The target is an antibiotic biosynthesis monooxygenase from Saprospiraceae.

Target sequence: MIKRIVLMEMEPGREALFLDIFEGVKNQIRSRAGCIGLELLQSENEGKTILWTISMWQSEADLESYRTSDLFQKTWSAVKPLFSGKARAWTLNPIETLA

Starting minibinder sequence: GIAAILARFPSYFALAVAAAERYKEEGADAAIALFMSLGLDDDEFDRVLDEQEDYRDFAVSPASKEIAEERLRILRELQREYRARRRR

This is the structural model for those sequences.
């Protein structure tokens, strides 16, 4: 099981459009083989809105299959122009989880 | 043009994959023929490279990154040859 975190600093005023795009695809992403969790989060940094996705996958192969899919690549092409800078992403292996 | 591209490929990423596979299987001429059939201009070719660079930069694993780097080497060679042939 792995976690994928994506950080996206939003161009001011574009947050609603990102949310609309995500609303249209979120269930398709969550239903992909090996997807066991999906969250969209928001924070603020120096007056700018930052959107985060945290997804959980059974394997690297499942995450890679998603990342190379038409679903992901179409979504990425649609949301990328809404960012105020380059996105960042991390793939993490949980070492310890407490209840 | 973009209309011809989207009629055949769901994304510039998909086009990048298809062109690189044609290059490996049939050589540069076949891959360039694909680009010619779609009527790519310079900006559209840059989009093909840009989306493949994102795939490299956000690679899940070292293996995925190596695949992306090889594909980018192929695509940059094809870009140079495509531009040269379009000038004729």
């Amino acid at each position: 099981m792995i976690k994928r975190i994506v950080l996206m600093e939003m161009e001011p005023g574009r947050e609603a459009l990102f949310l609309d795009i995500f609303e249209g695809v979120k269930n398709q992403i969550r239903s992909r083989a090996g997807c066991i969790g999906l969250e969209l989060l928001q924070s603020e940094n120096e007056g700018k809105t930052i959107l985060w996705t945290i997804s959980m996958w059974q394997s690297e192969a499942d995450l890679e299959s998603y990342r190379t899919s038409d679903l992901f690549q179409k979504t990425w092409s649609a949301v990328k122009p809404l960012f105020s800078g380059k996105a960042r992403a991390w793939t993490l292996n949980p070492i310890e989880t407490l209840a | 043009g973009i209309a011809a591209i989207l009629a055949r490929f769901p994304s510039y990423f998909a086009l990048a994959v298809a062109a690189a596979e044609r290059y490996k299987e049939e050589g540069a001429d076949a891959a360039i023929a694909l680009f010619m059939s779609l009527g790519l201009d310079d900006d559209e070719f840059d989009r093909v490279l840009d989306e493949q660079e994102d795939y490299r930069d956000f690679a899940v694993s070292p293996a995925s990154k190596e695949i992306a780097e090889e594909r980018l080497r192929i695509l940059r060679e094809l870009q140079r040859e495509y531009r040269a042939r379009r000038r004729r």

All structures and binding outcomes here are predicted from models of the complex, not measured.

Problem 1. The starting design is the first template. Its loop residue S11 rests on target Q73, and its K65, in helix 5, has no stable contact. Its F58, in helix 4, lies against target W76, A87, R88 and A89, with backbone hydrogen bonds to R4 and R67. Does the S11T/F58Q/K65R variant retain, exceed or fall short of the template's predicted binding?

Solution. It exceeds it and becomes the template. Binder T11 reaches target K74 as well as Q73. Binder Q58 keeps the backbone bonds and the packing with target W76 and A89, and the salt bridge to target K86 passes from binder D57 to D50. An aromatic ring seems unnecessary at 58, though no single edit can be credited.

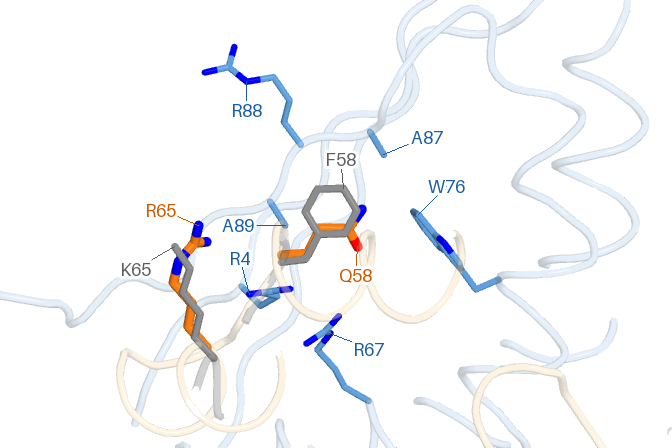
F58Q and K65R with target R4, R67, W76 and A89, with old side chains gray, new ones orange and target residues blue. Dashes in these pictures mark polar contacts in a single prediction; the text counts only contacts that most of the models share.

Problem 2. Binder A20, S37 and R71, in helices 2, 3 and 5, make no lasting target contact. Is the predicted effect of A20V, S37E and R71A on affinity enhancing, neutral or detrimental?

Solution. Detrimental, so the template stays. The new residues also miss the target, and the contacts do not explain the loss.

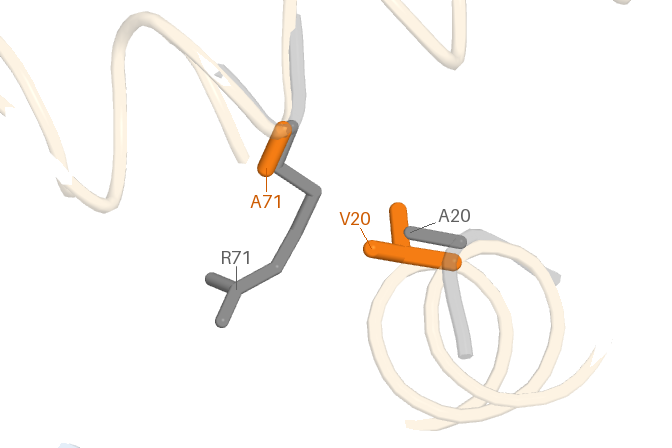
A20V and R71A, with no target residue near enough to draw.

Problem 3. Binder F13, in helix 2, leans on target T68 and Q73, and binder D50, in helix 4, forms salt bridges with target K80 and K86. Binder Q58 meets target R4, R67, W76 and A89, and binder loop residue V60 meets target E60 and L63. Would F13M, D50M, Q58L and V60A be considered affinity-maturing?

Solution. No, they sharply erode predicted affinity. Binder M13 loses target T68, and binder A60 loses target E60 while adding a backbone bond to T91. Binder M50 only grazes target K80, and binder D54 loses its bridge to target K86. Binder L58 regains target A87 and R88, but lost charge pairing and thinner packing elsewhere may outweigh that.

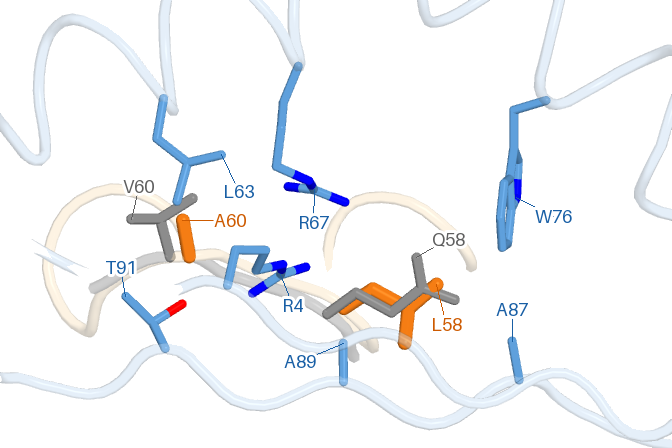
Q58L and V60A with target L63, W76, A87, A89 and T91.

Problem 4. Binder E51, in helix 4, hydrogen-bonds to target S77, and binder loop residue S61 brushes target E60. What do E51A and S61R do to the strength of the complex?

Solution. They are predicted to weaken it. Binder A51 gives up the bond and only skims target Q73, while binder R61 settles against target E60. Binder D50 loses its bridges to target K80 and K86, and the latter now pairs with binder D57 rather than D54. This disturbed charge network may contribute to the loss.

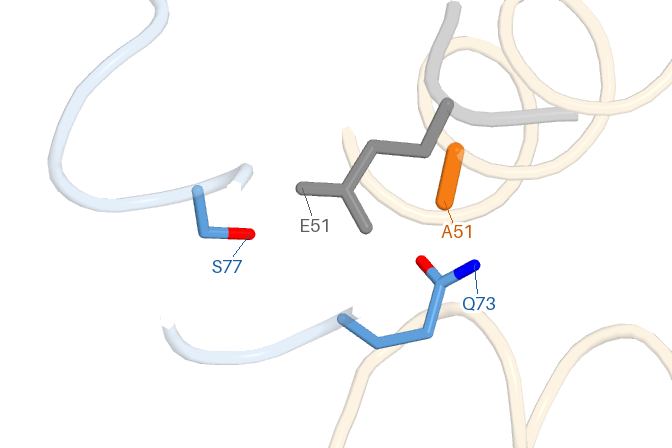
E51A with target Q73 and S77.

Problem 5. Binder S64, in helix 5, lightly touches target E64. Binder I67 and A68 in that helix, and K24 in helix 2, have no stable contact. Does the K24R/S64A/I67E/A68G variant retain, exceed or fall short of the template's predicted binding?

Solution. It exceeds it, and all these edits carry forward. Binder A64 still only brushes target E64, but backbone hydrogen bonds appear from binder D54 to target R67 and from binder V60 to target T91. The benefit may be indirect, through a small shift in how the binder sits.

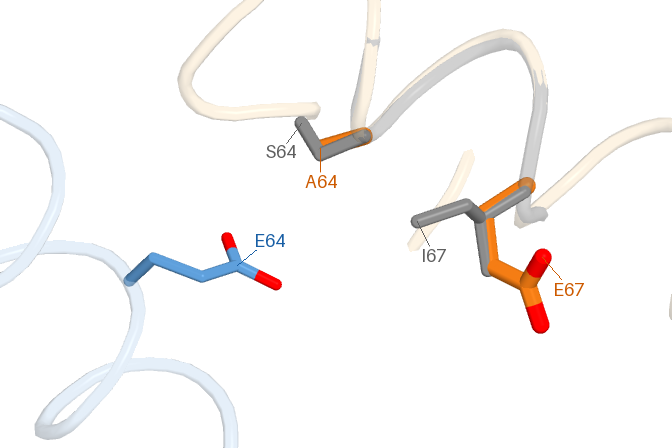
S64A and I67E with target E64.

Problem 6. Binder A7, in helix 1, and R80, in helix 5, do not engage the target. Is the predicted effect of A7E and R80E enhancing, neutral or detrimental?

Solution. Neutral, so the template stays. Neither glutamate finds a target partner, which probably explains why the added negative charge is tolerated.

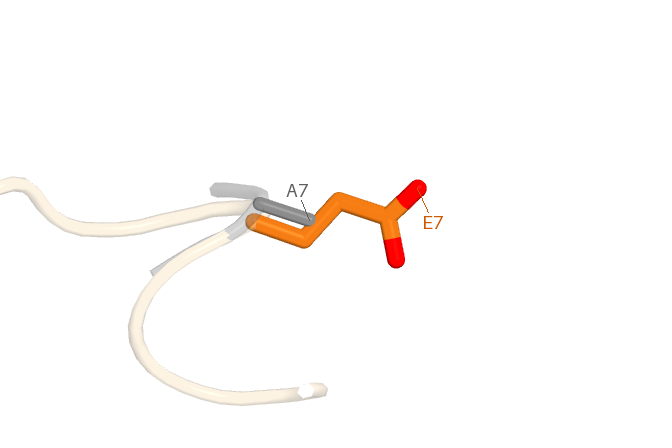
A7E, with no target residue in drawing range.

Problem 7. Binder D50 pairs with target K80, and binder loop residue A59 grazes target R4 and T91. Would D50A and A59S be considered affinity-maturing?

Solution. No, predicted affinity erodes severely, and the model cannot place the binder reliably. Removing an acid near a target lysine may hurt, as may adding a hydroxyl at 59, but this round cannot separate the two.

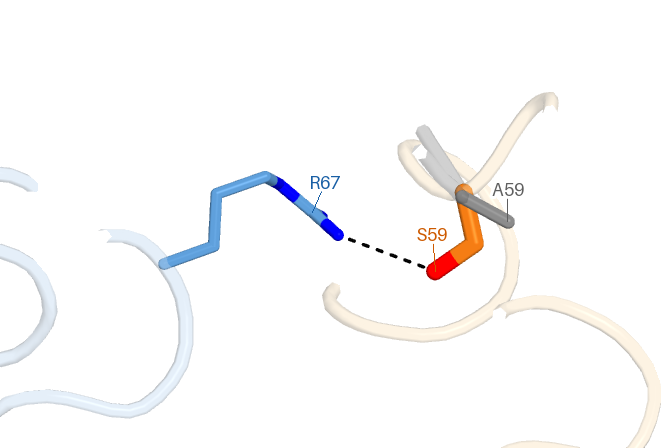
A59S with target R67.

Problem 8. Binder D54, in helix 4, has a salt bridge to target K80, a hydrogen bond to W76 and a backbone bond to R67. Binder Q58 bonds with target R4 and R67 and rests on W76 and A89. What do D54Y and Q58E do to the strength of the complex?

Solution. They greatly weaken the modeled complex, leaving its arrangement uncertain. Bulky, neutral tyrosine cannot replace aspartate's salt bridge, and glutamate puts a charge where an amide lies against target W76 and A89. Either could be responsible.

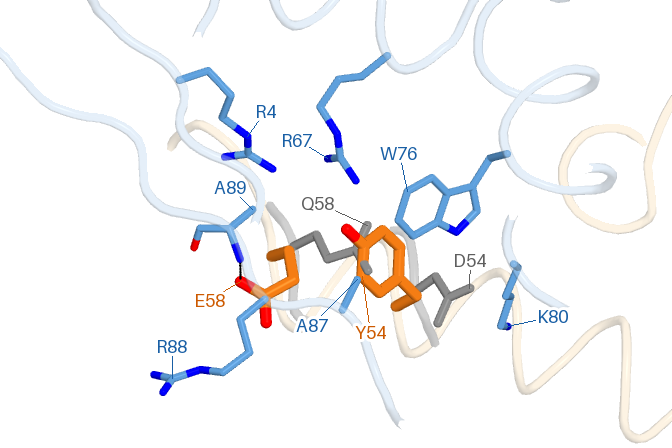
Q58E and D54Y with target R4, R67, W76, K80 and A89.

Problem 9. Binder I5 in helix 1, G39 in a loop and L49 in helix 4 lack persistent target contacts. Does the I5L/G39D/L49V variant retain, exceed or fall short of the template's predicted binding?

Solution. It retains it and is not adopted. Binder D54 adds packing against target K80, but the edited residues stay off the interface, probably why so little changes.

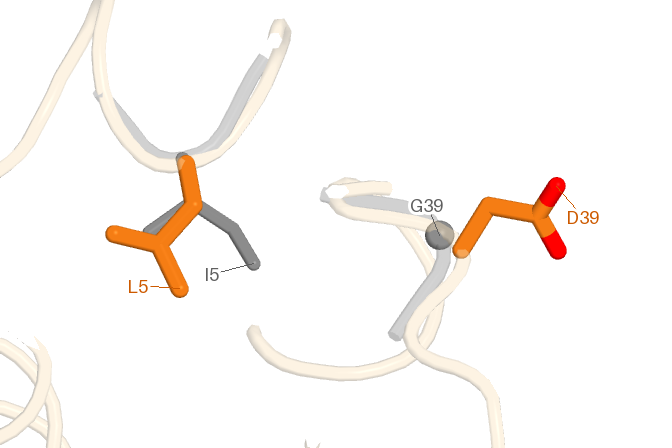
I5L and G39D, with no target residue close enough to show.

Problem 10. Binder Y55, in helix 4, hydrogen-bonds to target E64 and lies across E64, R67 and T68. Binder F13 covers target T68 and Q73, binder V60 meets target L63, R67 and T91, and binder S61 skims target E60. Is the predicted effect of F13L, Y55H, V60F and S61G enhancing, neutral or detrimental?

Solution. Strongly detrimental, with no dependable binding geometry. Smaller side chains at 13 and 55 may uncover target T68, while phenylalanine may crowd the space that valine fills.

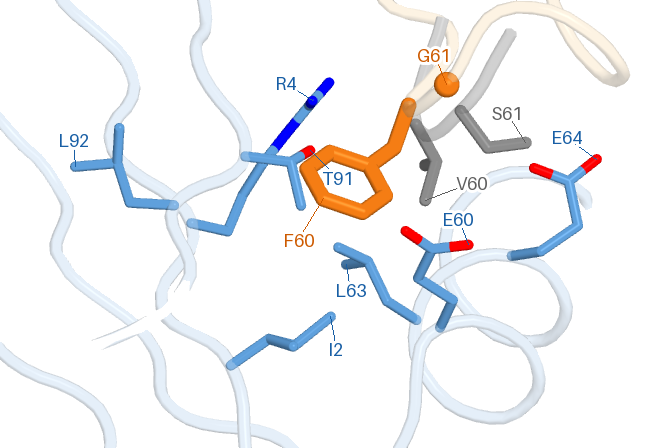
V60F and S61G laid onto the template's pose, with target R4, E60, L63, E64 and T91.

Problem 11. Binder E51 bonds to target S77, and binder Y55 bonds to target E64 while also covering R67 and T68. Would E51W and Y55F be considered affinity-maturing?

Solution. No, they heavily erode predicted affinity. Binder W51 spreads over target Q73, W76 and S77, while binder Q58 loses its packing on target W76 and the bonds to target R67 rearrange. Binder F55 keeps target R67 and T68 but loses E64. The missing tyrosine hydroxyl is a plausible cause, as is the bulk of tryptophan.

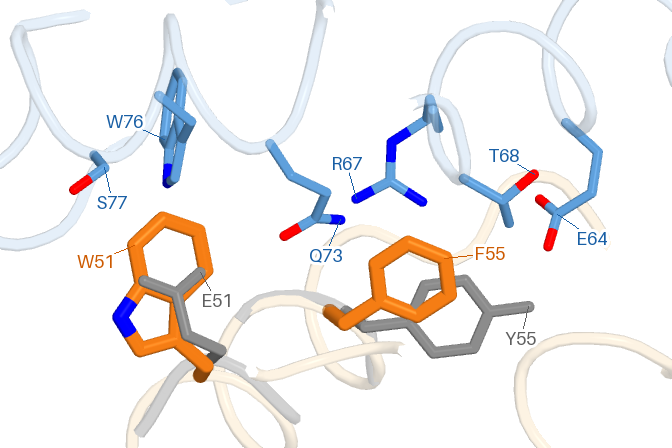
Y55F and E51W with target E64, R67, T68, Q73, W76 and S77.

Problem 12. Binder G39 sits off the interface, and binder E51 bonds to target S77. What do G39D and E51S do to the strength of the complex?

Solution. They are predicted to strengthen it, and both join the template. Neither new residue holds a target contact. A backbone bond to target R67 passes from binder D54 to Q58, and binder D50 loses its bridge to target K80. Since G39D also appears in neutral round 9, E51S is the likelier contributor, though the contacts offer no clear mechanism. Neither that bridge nor the bond to target S77 seems essential, so their loss alone is a weak explanation for rounds 4 and 7.

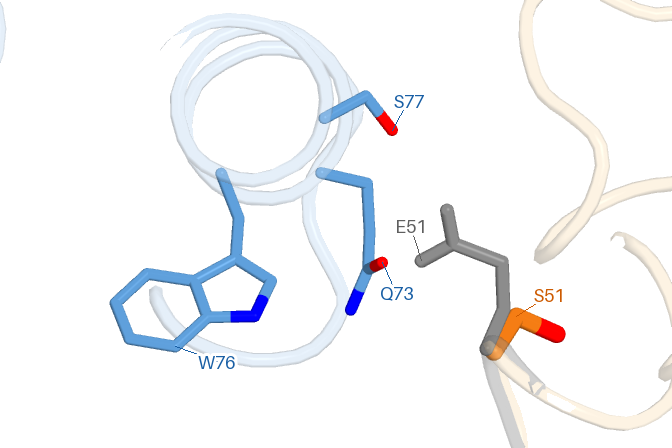
E51S with target Q73, W76 and S77.

Problem 13. Binder Y12 and R22, in helix 2, and loop residue D41 have no regular target partner. Does the Y12P/R22A/D41S variant retain, exceed or fall short of the template's predicted binding?

Solution. It retains it, and the template stands. No contacts appear. Proline often disrupts helices, but may be tolerated here because it falls at the start of one.

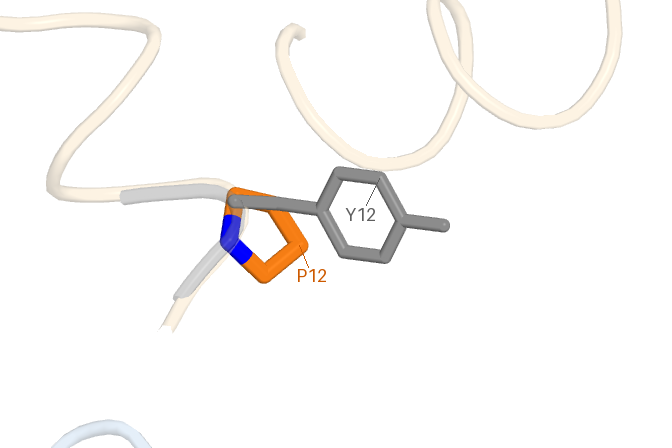
Y12P, with no target residue near enough to include.

Problem 14. Binder F13 rests on target T68 and Q73, and binder Y55 engages target E64 and T68. Binder V60 nestles against target E60, L63 and R67, and binder S61 grazes target E60. Is the predicted effect of F13R, Y55R, V60L and S61N enhancing, neutral or detrimental?

Solution. Strongly detrimental, and no trustworthy placement emerges. Arginine might seem suited to target E64, but flexible, charged chains probably replace the rings' flat packing surfaces poorly. As in round 10, the loop edits may share the blame.

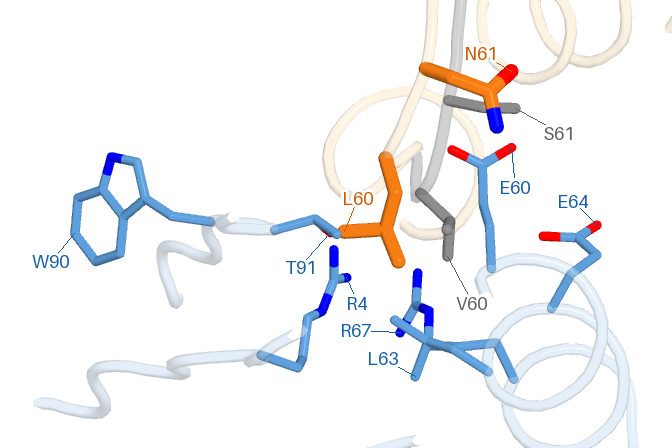
V60L and S61N laid onto the template's pose, with target E60, L63, E64, R67 and T91.

Problem 15. Binder I2, in helix 1, and A63, in helix 5, make no sustained target contact. Would I2M and A63E be considered affinity-maturing?

Solution. No, predicted affinity stays flat, and the template is unchanged. The likely reason is that both replacements remain outside the interface.

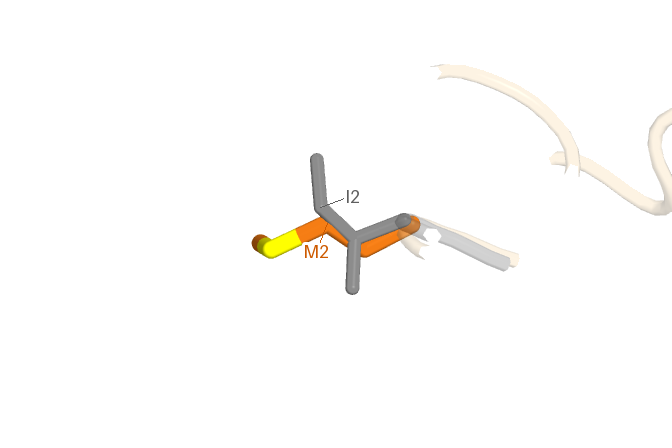
I2M, with no target residue close enough to draw.

Problem 16. Binder loop residue P10 sits against target D70, and binder F13 against target T68 and Q73. Binder D50 and A59 just brush target K80 and R4, respectively. What do P10A, F13K, D50E and A59L do to the strength of the complex?

Solution. They are predicted to weaken it greatly, and the binder's position becomes unreliable. Losing the rings at 10 and 13 may loosen their patch, while larger residues at 50 and 59 may fit poorly. No cause is isolated.

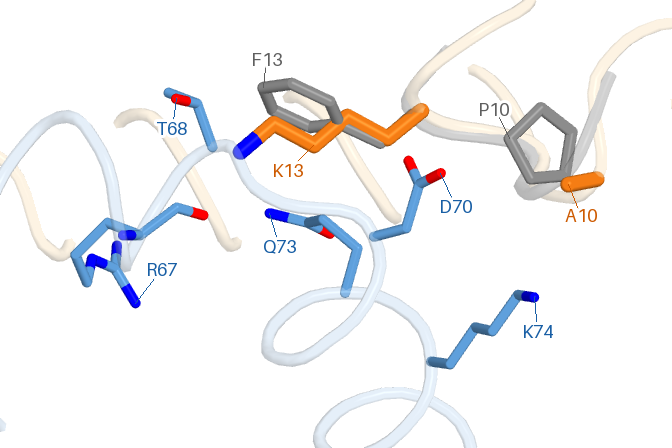
F13K and P10A laid onto the template's pose, with target T68, D70, Q73 and K74.

The best design is the round 12 template, which is predicted to bind far better than the start and has a confidently modeled interface. It carries S11T, K24R, G39D, E51S, F58Q, S64A, K65R, I67E and A68G.

Final sequence: GIAAILARFPTYFALAVAAAERYREEGADAAIALFMSLDLDDDEFDRVLDSQEDYRDQAVSPAAREEGEERLRILRELQREYRARRRR

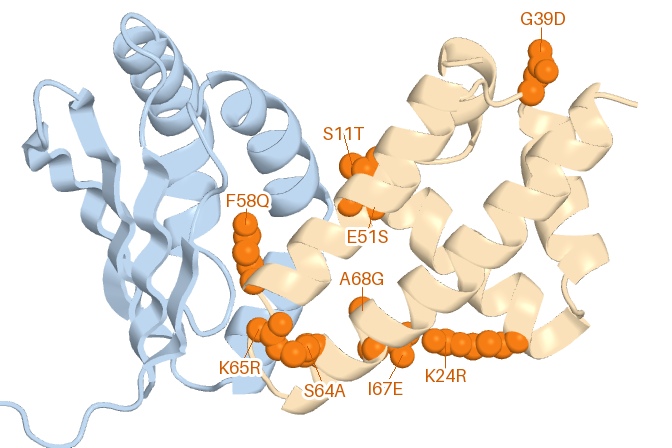
The whole final complex, with the target pale blue, the binder pale orange and side chains that differ from the start as orange spheres.

The predictions favor an interface centered on binder helix 4. It offers acids to the target's lysines, with binder D54 pairing with target K80 and bonding to W76, and binder D57 pairing with target K86. Tyrosine at 55 supplies a ring for target T68 and a hydrogen bond for E64. Neutral glutamine at 58 rests on target A89, with backbone bonds to R4 and R67. Small, polar serine suits position 51. On the flanks, compact binder V60 fits against target E60, L63 and R67, while binder P10, T11 and aromatic F13 cover target T68, D70, Q73 and K74.

The predictions disfavor replacing binder F13, D50, D54, Y55, A59 or V60. Every variant that does so fares far worse, although each carries other edits too. They also give no support to adding bulk at 51 just to gain contacts. Edits away from the interface are often neutral, but they can move predicted binding either way.